The target is an IrrE N-terminal-like domain-containing protein from Bacillales.

Target sequence: MTFVYTHLEDYIRDLYTSIGVTKPEQLDPRIIAPKLGFTVVYLPFDSVSYDNIIYIDSRLPEEEQWQEFCHELGHAISHSGNQAKTHILFREYQEWKANNFAFQACVPTFMLNQIQLPINEERAIDKIQLLFNVDYDFAKKRLNHYLNNHFFDGYNLPERSNYIGLR

Starting binder sequence: SALDEVVAVLYRVREMTAEELKESLIEILSKYSVETRIFMSKFLIKVAEKGHPEQSEEDKRTKAKILSVAKELDKKYEKEYAAQ

Predicted starting complex, target first:
Amino acid sequence: MTFVYTHLEDYIRDLYTSIGVTKPEQLDPRIIAPKLGFTVVYLPFDSVSYDNIIYIDSRLPEEEQWQEFCHELGHAISHSGNQAKTHILFREYQEWKANNFAFQACVPTFMLNQIQLPINEERAIDKIQLLFNVDYDFAKKRLNHYLNNHFFDGYNLPERSNYIGLR
Amino acid sequence: SALDEVVAVLYRVREMTAEELKESLIEILSKYSVETRIFMSKFLIKVAEKGHPEQSEEDKRTKAKILSVAKELDKKYEKEYAAQ
Repeated sequence: MTFVYTHLEDYIRDLYTSIGVTKPEQLDPRIIAPKLGFTVVYLPFDSVSYDNIIYIDSRLPEEEQWQEFCHELGHAISHSGNQAKTHILFREYQEWKANNFAFQACVPTFMLNQIQLPINEERAIDKIQLLFNVDYDFAKKRLNHYLNNHFFDGYNLPERSNYIGLR
Repeated sequence: SALDEVVAVLYRVREMTAEELKESLIEILSKYSVETRIFMSKFLIKVAEKGHPEQSEEDKRTKAKILSVAKELDKKYEKEYAAQ
């Protein structure tokens, strides 16, 4: 049985593969942004996207800059209108969408599927942090989400069990 | 490019007065089309409006300076565009 992706996981896989991004070491804003038609800049202010410009808060550690980039990319791709909307419920929805996008885009499922994760949770988190350049809290949440969606949700995901259980 | 030059100014903005910021941006943007000037003034408004509750008082003052200047320039350039 082949692995079944969600719509967002399919979108992320197709997005990255369309620009030749297939390995974790290619997850770099300076590689990704221009290939998607965006200009990335670094400024010592809170990250934001505007039109085709994505700027990232240069004060942040590199892992947080990567997470902020994916968040702002989510806004830039899914929204062509004004991001400074005054309606609070619409803004909260847009932020939820961008956070959900970043959660998948920072640590793509199709890349996770190709690596062996240690059975020990802390070692698996460490490996995700190393490979995908994300902070501990992000890696922990992503690992739990990944296991819940593909380990506990499936009746049996033989390809998943083989990767996880081979420890 | 206009973006590169504006970004360079923003790295020095904390050391500039509002008038110095305005004069620097006008000089830089005078080399570009009115459409580009409007684009850059709206980008600066976007930068200045983004914030969070825990940002420092210095960040707030800096963003207020940027916002004041950017809104003034946006109004100026929109008027110039409308007059073409």

All structures and outcomes below are computational predictions for the binding interface, not measurements.

## Step 1: L10N + F43I + Q55M

In the starting binder, the first incumbent, L10 rests on target L43, F43 lies against target Y50, I53 and Y55, and Q55 grazes target D46. Engineered into the incumbent, these mutations are predicted to loosen binding greatly. No reliable complex emerges. A polar amide at 10 and a lost ring at 43 could each weaken hydrophobic packing, but their effects cannot be separated.

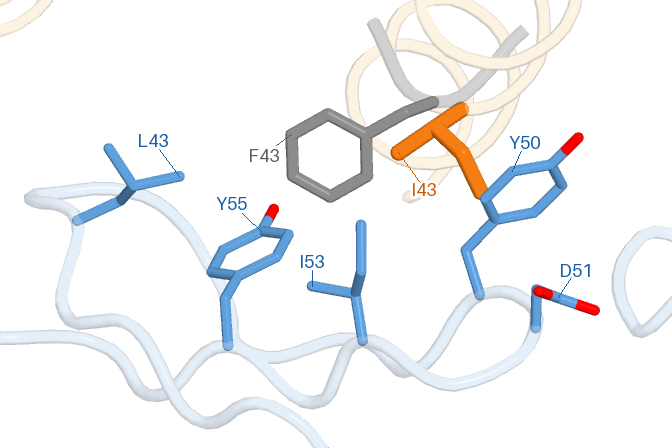
F43I overlaid on the incumbent's pose, with the old side chain gray, the new one orange, and target residues including Y50, I53 and Y55 blue. Each close-up shows one of several predicted models, with close polar atoms joined by dashes; the text counts only contacts that most of the models share.

## Step 2: L10E + K42T

Binder L10 contacts target L43, and binder K42 lies along target Y50. For this variant, binding probably deteriorates sharply. The model cannot place the binder with confidence. A carboxylate is a poor partner for leucine, and threonine lacks the long methylene chain that lysine can lay across a ring.

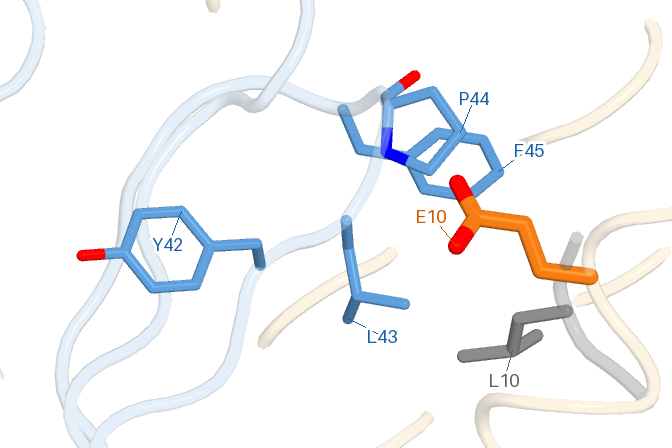
L10E overlaid on the incumbent's pose near target L43, P44 and F45.

## Step 3: V7E + K42L + F43N + K50R

Binder V7 touches target V41 and L43, while binder K42 and F43 share target Y50. Binder K50 contacts target D46, hydrogen-bonds to the target's S47 backbone and forms a salt bridge with its E72. The predicted outcome for target engagement is a large loss, with no dependable pose. Putting polar groups at the nonpolar contacts of 7 and 43 is a plausible cause.

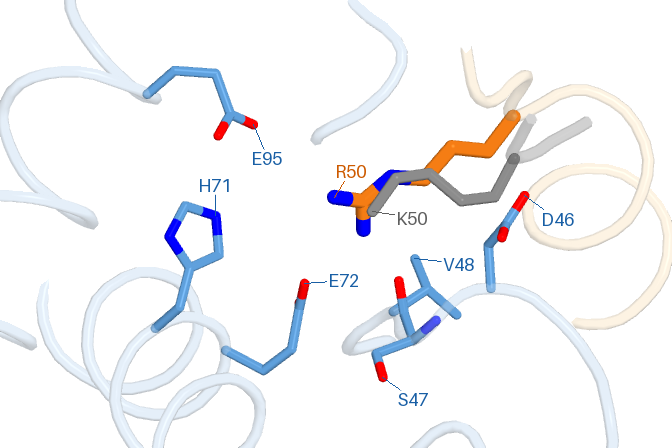
K50R overlaid on the incumbent's pose near target D46, S47 and E72.

## Step 4: I26V + F43A

Binder I26, in helix 2, has no lasting target contact, whereas F43 covers target Y50, I53 and Y55. Edited this way, the binder is expected to bind less strongly. Its placement becomes uncertain. Removing the ring may leave a gap that this particular design does not close, although I26V could also contribute.

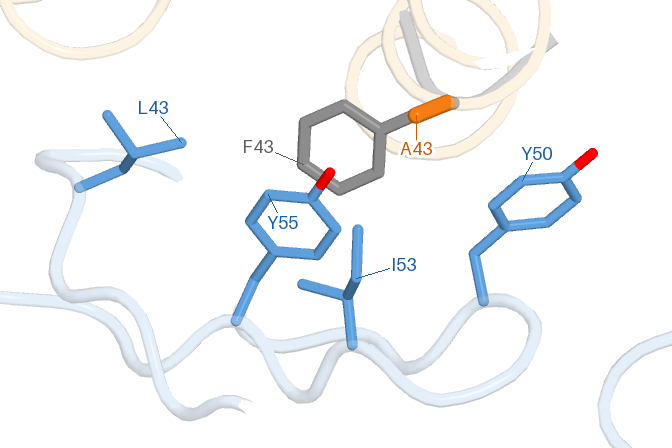
F43A beside target L43, Y50, I53 and Y55.

## Step 5: V7Y + K63I

Binder V7 sits against target V41 and L43. Binder K63 leans on target F45 and pairs with target D46. In this variant, the modelled interaction is greatly weakened, and no convincing complex forms. Tyrosine may be too bulky for the valine's site, and isoleucine cannot make the salt bridge.

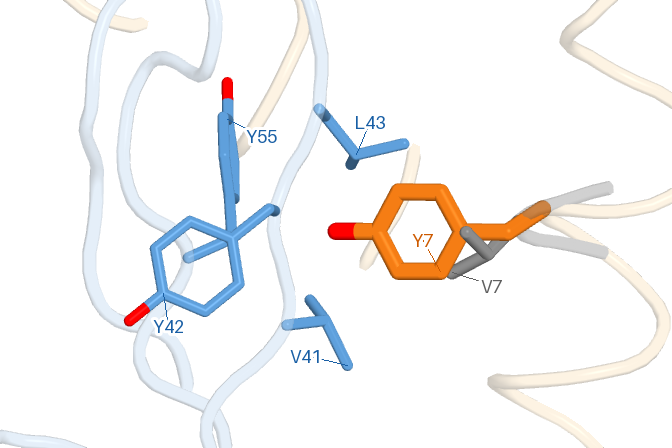
V7Y overlaid on the incumbent's pose near target V41, L43 and Y55.

## Step 6: D4P + Y11W + I26V + H52N

Binder D4 and I26 make no steady target contact. Binder Y11 lies over target Y42, L43 and P44, with hydrogen bonds to the target's Y42 backbone and S58, and binder H52 hydrogen-bonds to target D46. Together, these mutations are predicted to tighten binding, and the variant becomes the incumbent.

W11 keeps the backbone bond and the packing, and now rests against target S58 instead of hydrogen-bonding to it. Binder N52 both bonds to and packs against target D46. Binder V13 and R14 reach target F45, and R14 bonds to the target's P44 backbone, while binder K50 and K63 give up some packing. The broader indole plausibly covers this edge of the target's strand better, but no mutation is tested alone.

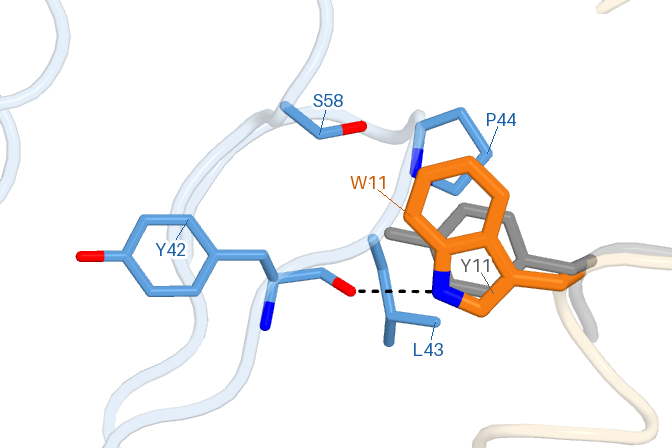
Y11W beside target Y42, L43, P44 and S58.

## Step 7: R12K + R14A + F43A + K46A

Binder R12 has no steady target contact. Binder R14 touches target P44 and F45 but lies near the like charge of target R59. Binder F43 covers target Y50, I53 and Y55, and binder K46 touches target V48 and Y50. For this variant, binding probably persists about unchanged, so the incumbent stays.

A14 loses contact with the target. A43 and A46 both meet target Y50, the backbone at 43 hydrogen-bonds to target Y55, and binder V47 and K50 reach target V48. Smaller side chains may let helix 3 settle closer, offsetting contacts lost from helix 1. Unlike in step 4, F43A is tolerated, so its effect appears to depend on the surrounding sequence.

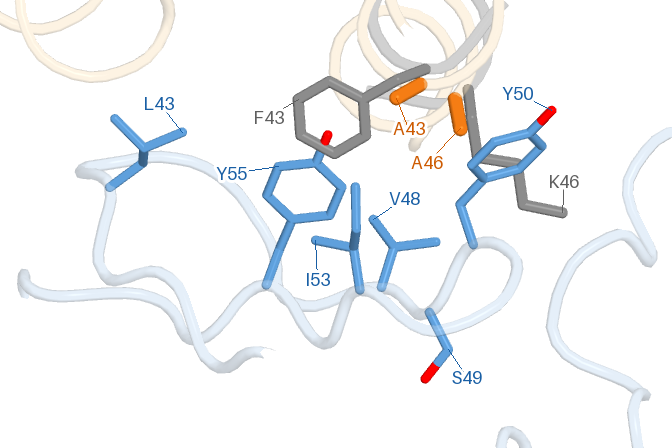
F43A and K46A beside target V48, Y50, I53 and Y55.

## Step 8: L10M + K50R + N52D

Binder L10 contacts target L43, K50 engages target S47 and E72, and N52 bonds to target D46. The computed outcome for engagement is a loss. M10 only brushes target L43 and F45. R50 keeps the backbone bond to target S47 but loses the salt bridge, and D52 brings a negative charge close to target D46. Looser packing and less favorable electrostatics probably share the blame.

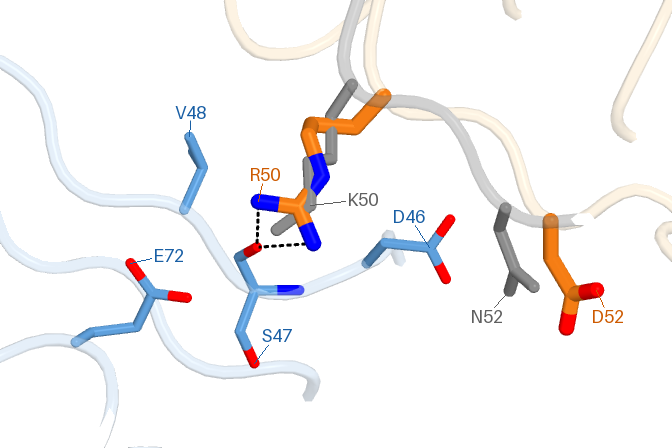
K50R and N52D beside target D46, S47, V48 and E72.

## Step 9: F39D + F43I + K63M

Binder F39 lies against target Y50, D51 and I53, next to binder F43, and binder K63 pairs with target D46. With these mutations, the binder is expected to bind far less strongly. No reliable pose remains. Aspartate at 39 would replace a ring with a charge that target D51 repels, and methionine at 63 removes a salt bridge.

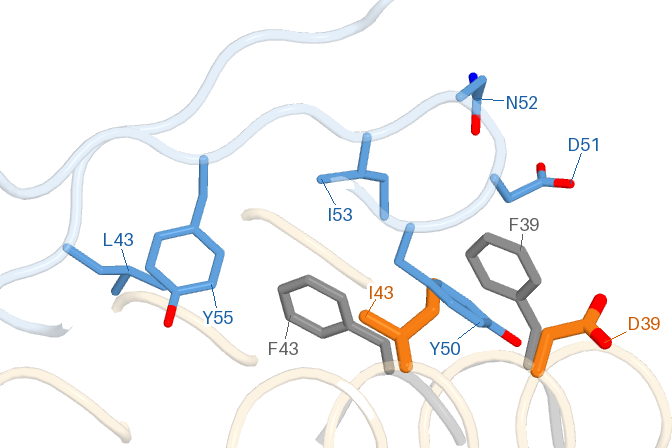
F39D and F43I overlaid on the incumbent's pose near target Y50, D51, I53 and Y55.

## Step 10: R14Y + F43A + K46A

Binder R14 contacts target P44 and F45, close to target R59. Binder F43 and K46 flank target Y50, with F43 also on target I53 and Y55 and K46 on target V48. In this variant, the predicted interaction is strengthened, and it becomes the incumbent.

Y14 packs against target F45 without bringing a positive charge toward target R59. The alanines meet target Y50 as in step 7, again with a backbone bond from 43 to target Y55, although binder K50 loses its salt bridge. This variant differs from that of step 7 only at 12 and 14. Since 12 makes no steady contact, the aromatic ring at 14 is the likely source of the advantage.

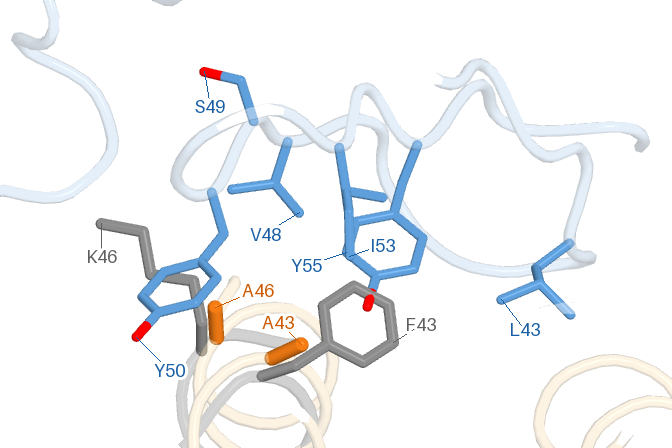
F43A and K46A with target V48, S49, Y50 and Y55.

## Step 11: L3A + L10K

Binder L3 covers target T39, V41 and I53, and binder L10 rests on target L43. Introduced into the incumbent, these mutations are predicted to loosen binding severely. The binder has no well-defined placement. Alanine offers less nonpolar surface, and lysine puts a charge against the target's leucine, as glutamate does in step 2.

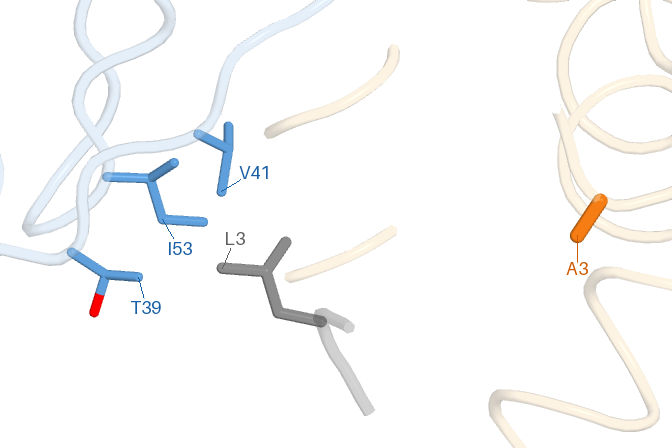
L3A overlaid on the incumbent's pose near target T39, V41 and I53.

## Step 12: L10Q + K50P + N52F

Binder L10 contacts target L43, while binder K50 and N52 hold the target's D46 to V48 stretch through packing and hydrogen bonds. For this variant, binding probably deteriorates greatly, and no trustworthy complex appears. Proline and phenylalanine cannot supply those side-chain hydrogen bonds, and glutamine again makes position 10 polar.

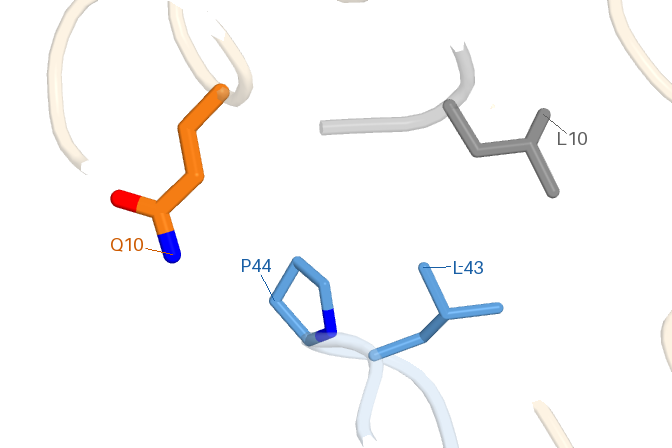
L10Q overlaid on the incumbent's pose near target L43 and P44.

## Step 13: V7E + K50R

Binder V7 touches target V41, and binder K50 contacts target D46, S47 and V48. The modelled outcome for engagement is a heavy loss, without a confident placement. K50R is compatible with a defined complex in step 8, so suspicion falls more on the carboxylate placed against the target's valine.

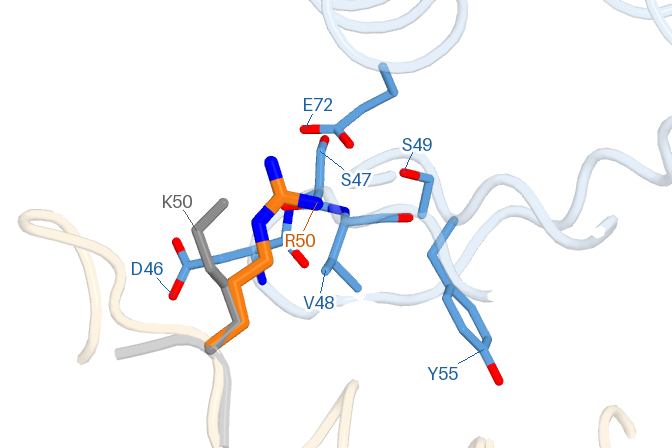
K50R overlaid on the incumbent's pose near target D46, S47, V48 and E72.

## Step 14: K42A + I66V

Binder K42 lies along target Y50, and binder I66 touches target F45. If both are replaced, the binder is expected to bind much less strongly. The model finds no secure pose. Both mutations shorten a side chain that meets an aromatic ring, so reach may matter at either site, even though I66V removes only one carbon.

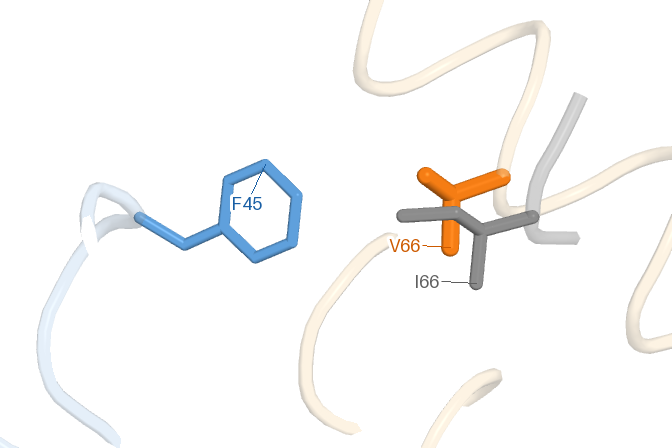
I66V beside target F45.

## Step 15: L3F + V47Y + D59G

Binder L3 covers target T39, V41 and I53, binder V47 fits among target F45, V48 and Y55, and binder D59 pairs with target R59. In this variant, the computed interaction is sharply weakened, leaving no reliable complex. Tyrosine may overfill the space at 47, while glycine removes a salt bridge and may destabilize helix 4.

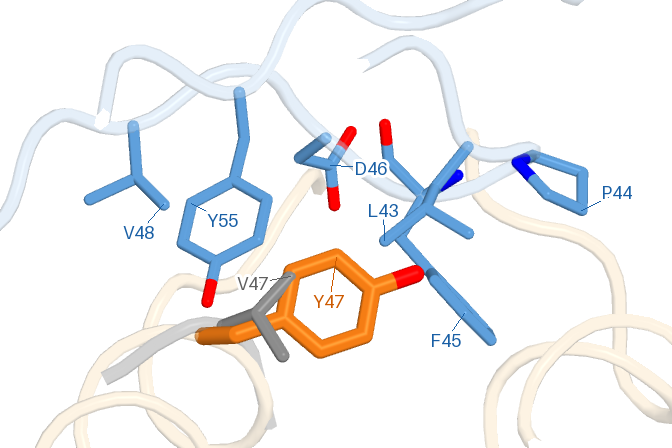
V47Y overlaid on the incumbent's pose near target F45, V48 and Y55.

## Step 16: W11S + N52R

Binder W11 spans target Y42, L43, P44 and S58, and binder N52 bonds to target D46. These mutations are predicted to loosen binding greatly, and the pose becomes uncertain. Serine cannot replace the indole's broad surface. Arginine could in principle pair with target D46, but any such benefit fails to compensate.

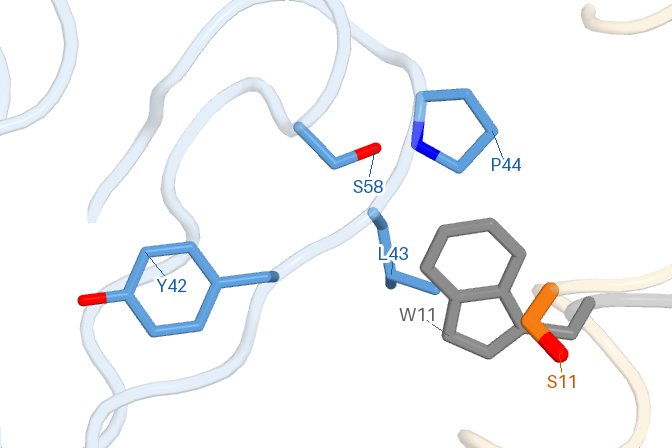
W11S beside target Y42, L43, P44 and S58.

## Step 17: A43L + K63M

Binder A43 touches target Y50 and bonds through its backbone to target Y55. Binder K63 contacts target F45 and D46. For this variant, binding probably deteriorates severely, with no dependable placement. Leucine may obstruct the close approach that alanine now allows, but the lost salt bridge at 63 is an equally plausible cause.

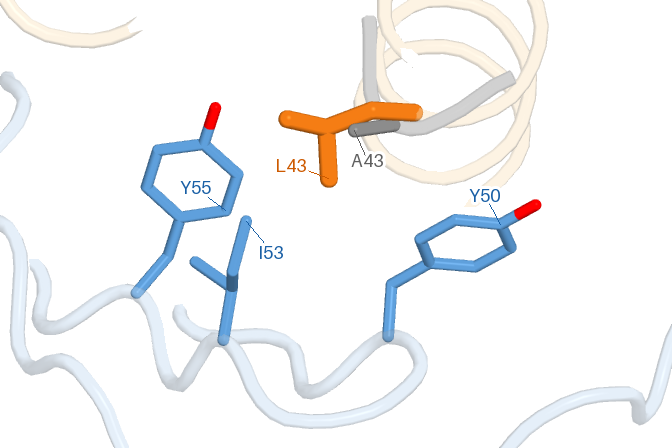
A43L beside target Y50, I53 and Y55.

## Step 18: M40Q + L44M

Both binder residues lie in helix 3, where M40 has no steady target contact and L44 only skims target Y55. The predicted outcome for engagement is an improvement, and the variant becomes the incumbent.

Neither new side chain holds a steady contact with the target. Instead, the binder's N-terminus rearranges: S1 hydrogen-bonds to target T39 and A2 meets target I53, while L3 lets go. Binder V13 also returns to target F45. The contacts do not explain how the mutations produce this gain.

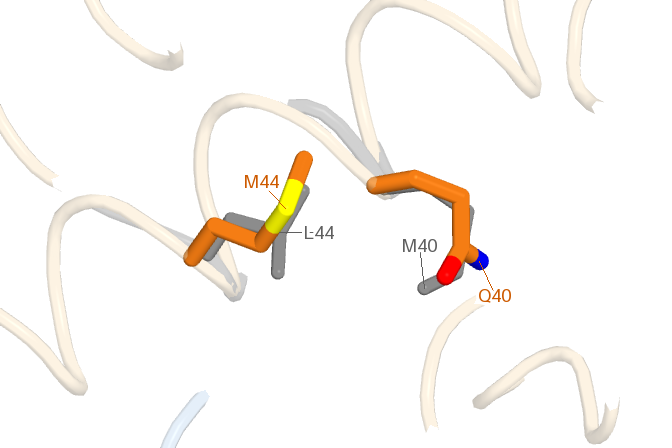
L44M and M40Q, with no target residue close enough to be drawn.

## What the target wants from a binder

The best design is that of step 18, which carries D4P + Y11W + R14Y + I26V + M40Q + F43A + L44M + K46A + H52N. Its interface is confidently modelled, and its predicted binding is far better than that of the starting binder.

Final binder sequence: SALPEVVAVLWRVYEMTAEELKESLVEILSKYSVETRIFQSKAMIAVAEKGNPEQSEEDKRTKAKILSVAKELDKKYEKEYAAQ

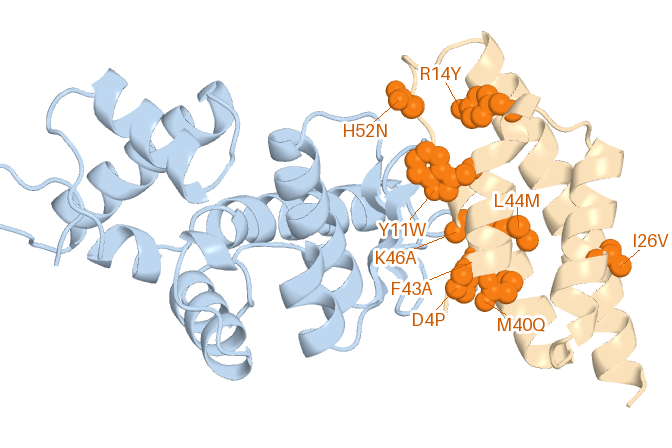
The final complex, with the target pale blue, the binder pale orange and side chains that differ from the start as orange spheres.

The predictions favor nonpolar cover for the target's exposed strands. On the binder, this means valine at 7 against target V41, leucine at 10 against target L43, and tryptophan at 11 across target Y42 to P44. Target F45 is best surrounded, here by binder V13, Y14, V47, T62, K63 and I66. Around target Y50, the favored arrangement keeps binder F39 and the long chain of K42, with alanines together at 43 and 46.

The favored polar contacts match the target's charges. Binder K50 engages the target's S47 backbone and, in the final design, E72 once more. Binder N52 and K63 engage target D46, and binder D59 pairs with target R59.

The predictions disfavor polar or charged residues at binder positions 7, 10 and 39, bulky rings at 7 and 47, shorter side chains at 11, 42 and 66, loss of the lysine at 63, and acidic groups near target D46 or D51. Because every mutation is tested alongside others, these preferences remain inferences, best supported where a pattern recurs, as at position 10.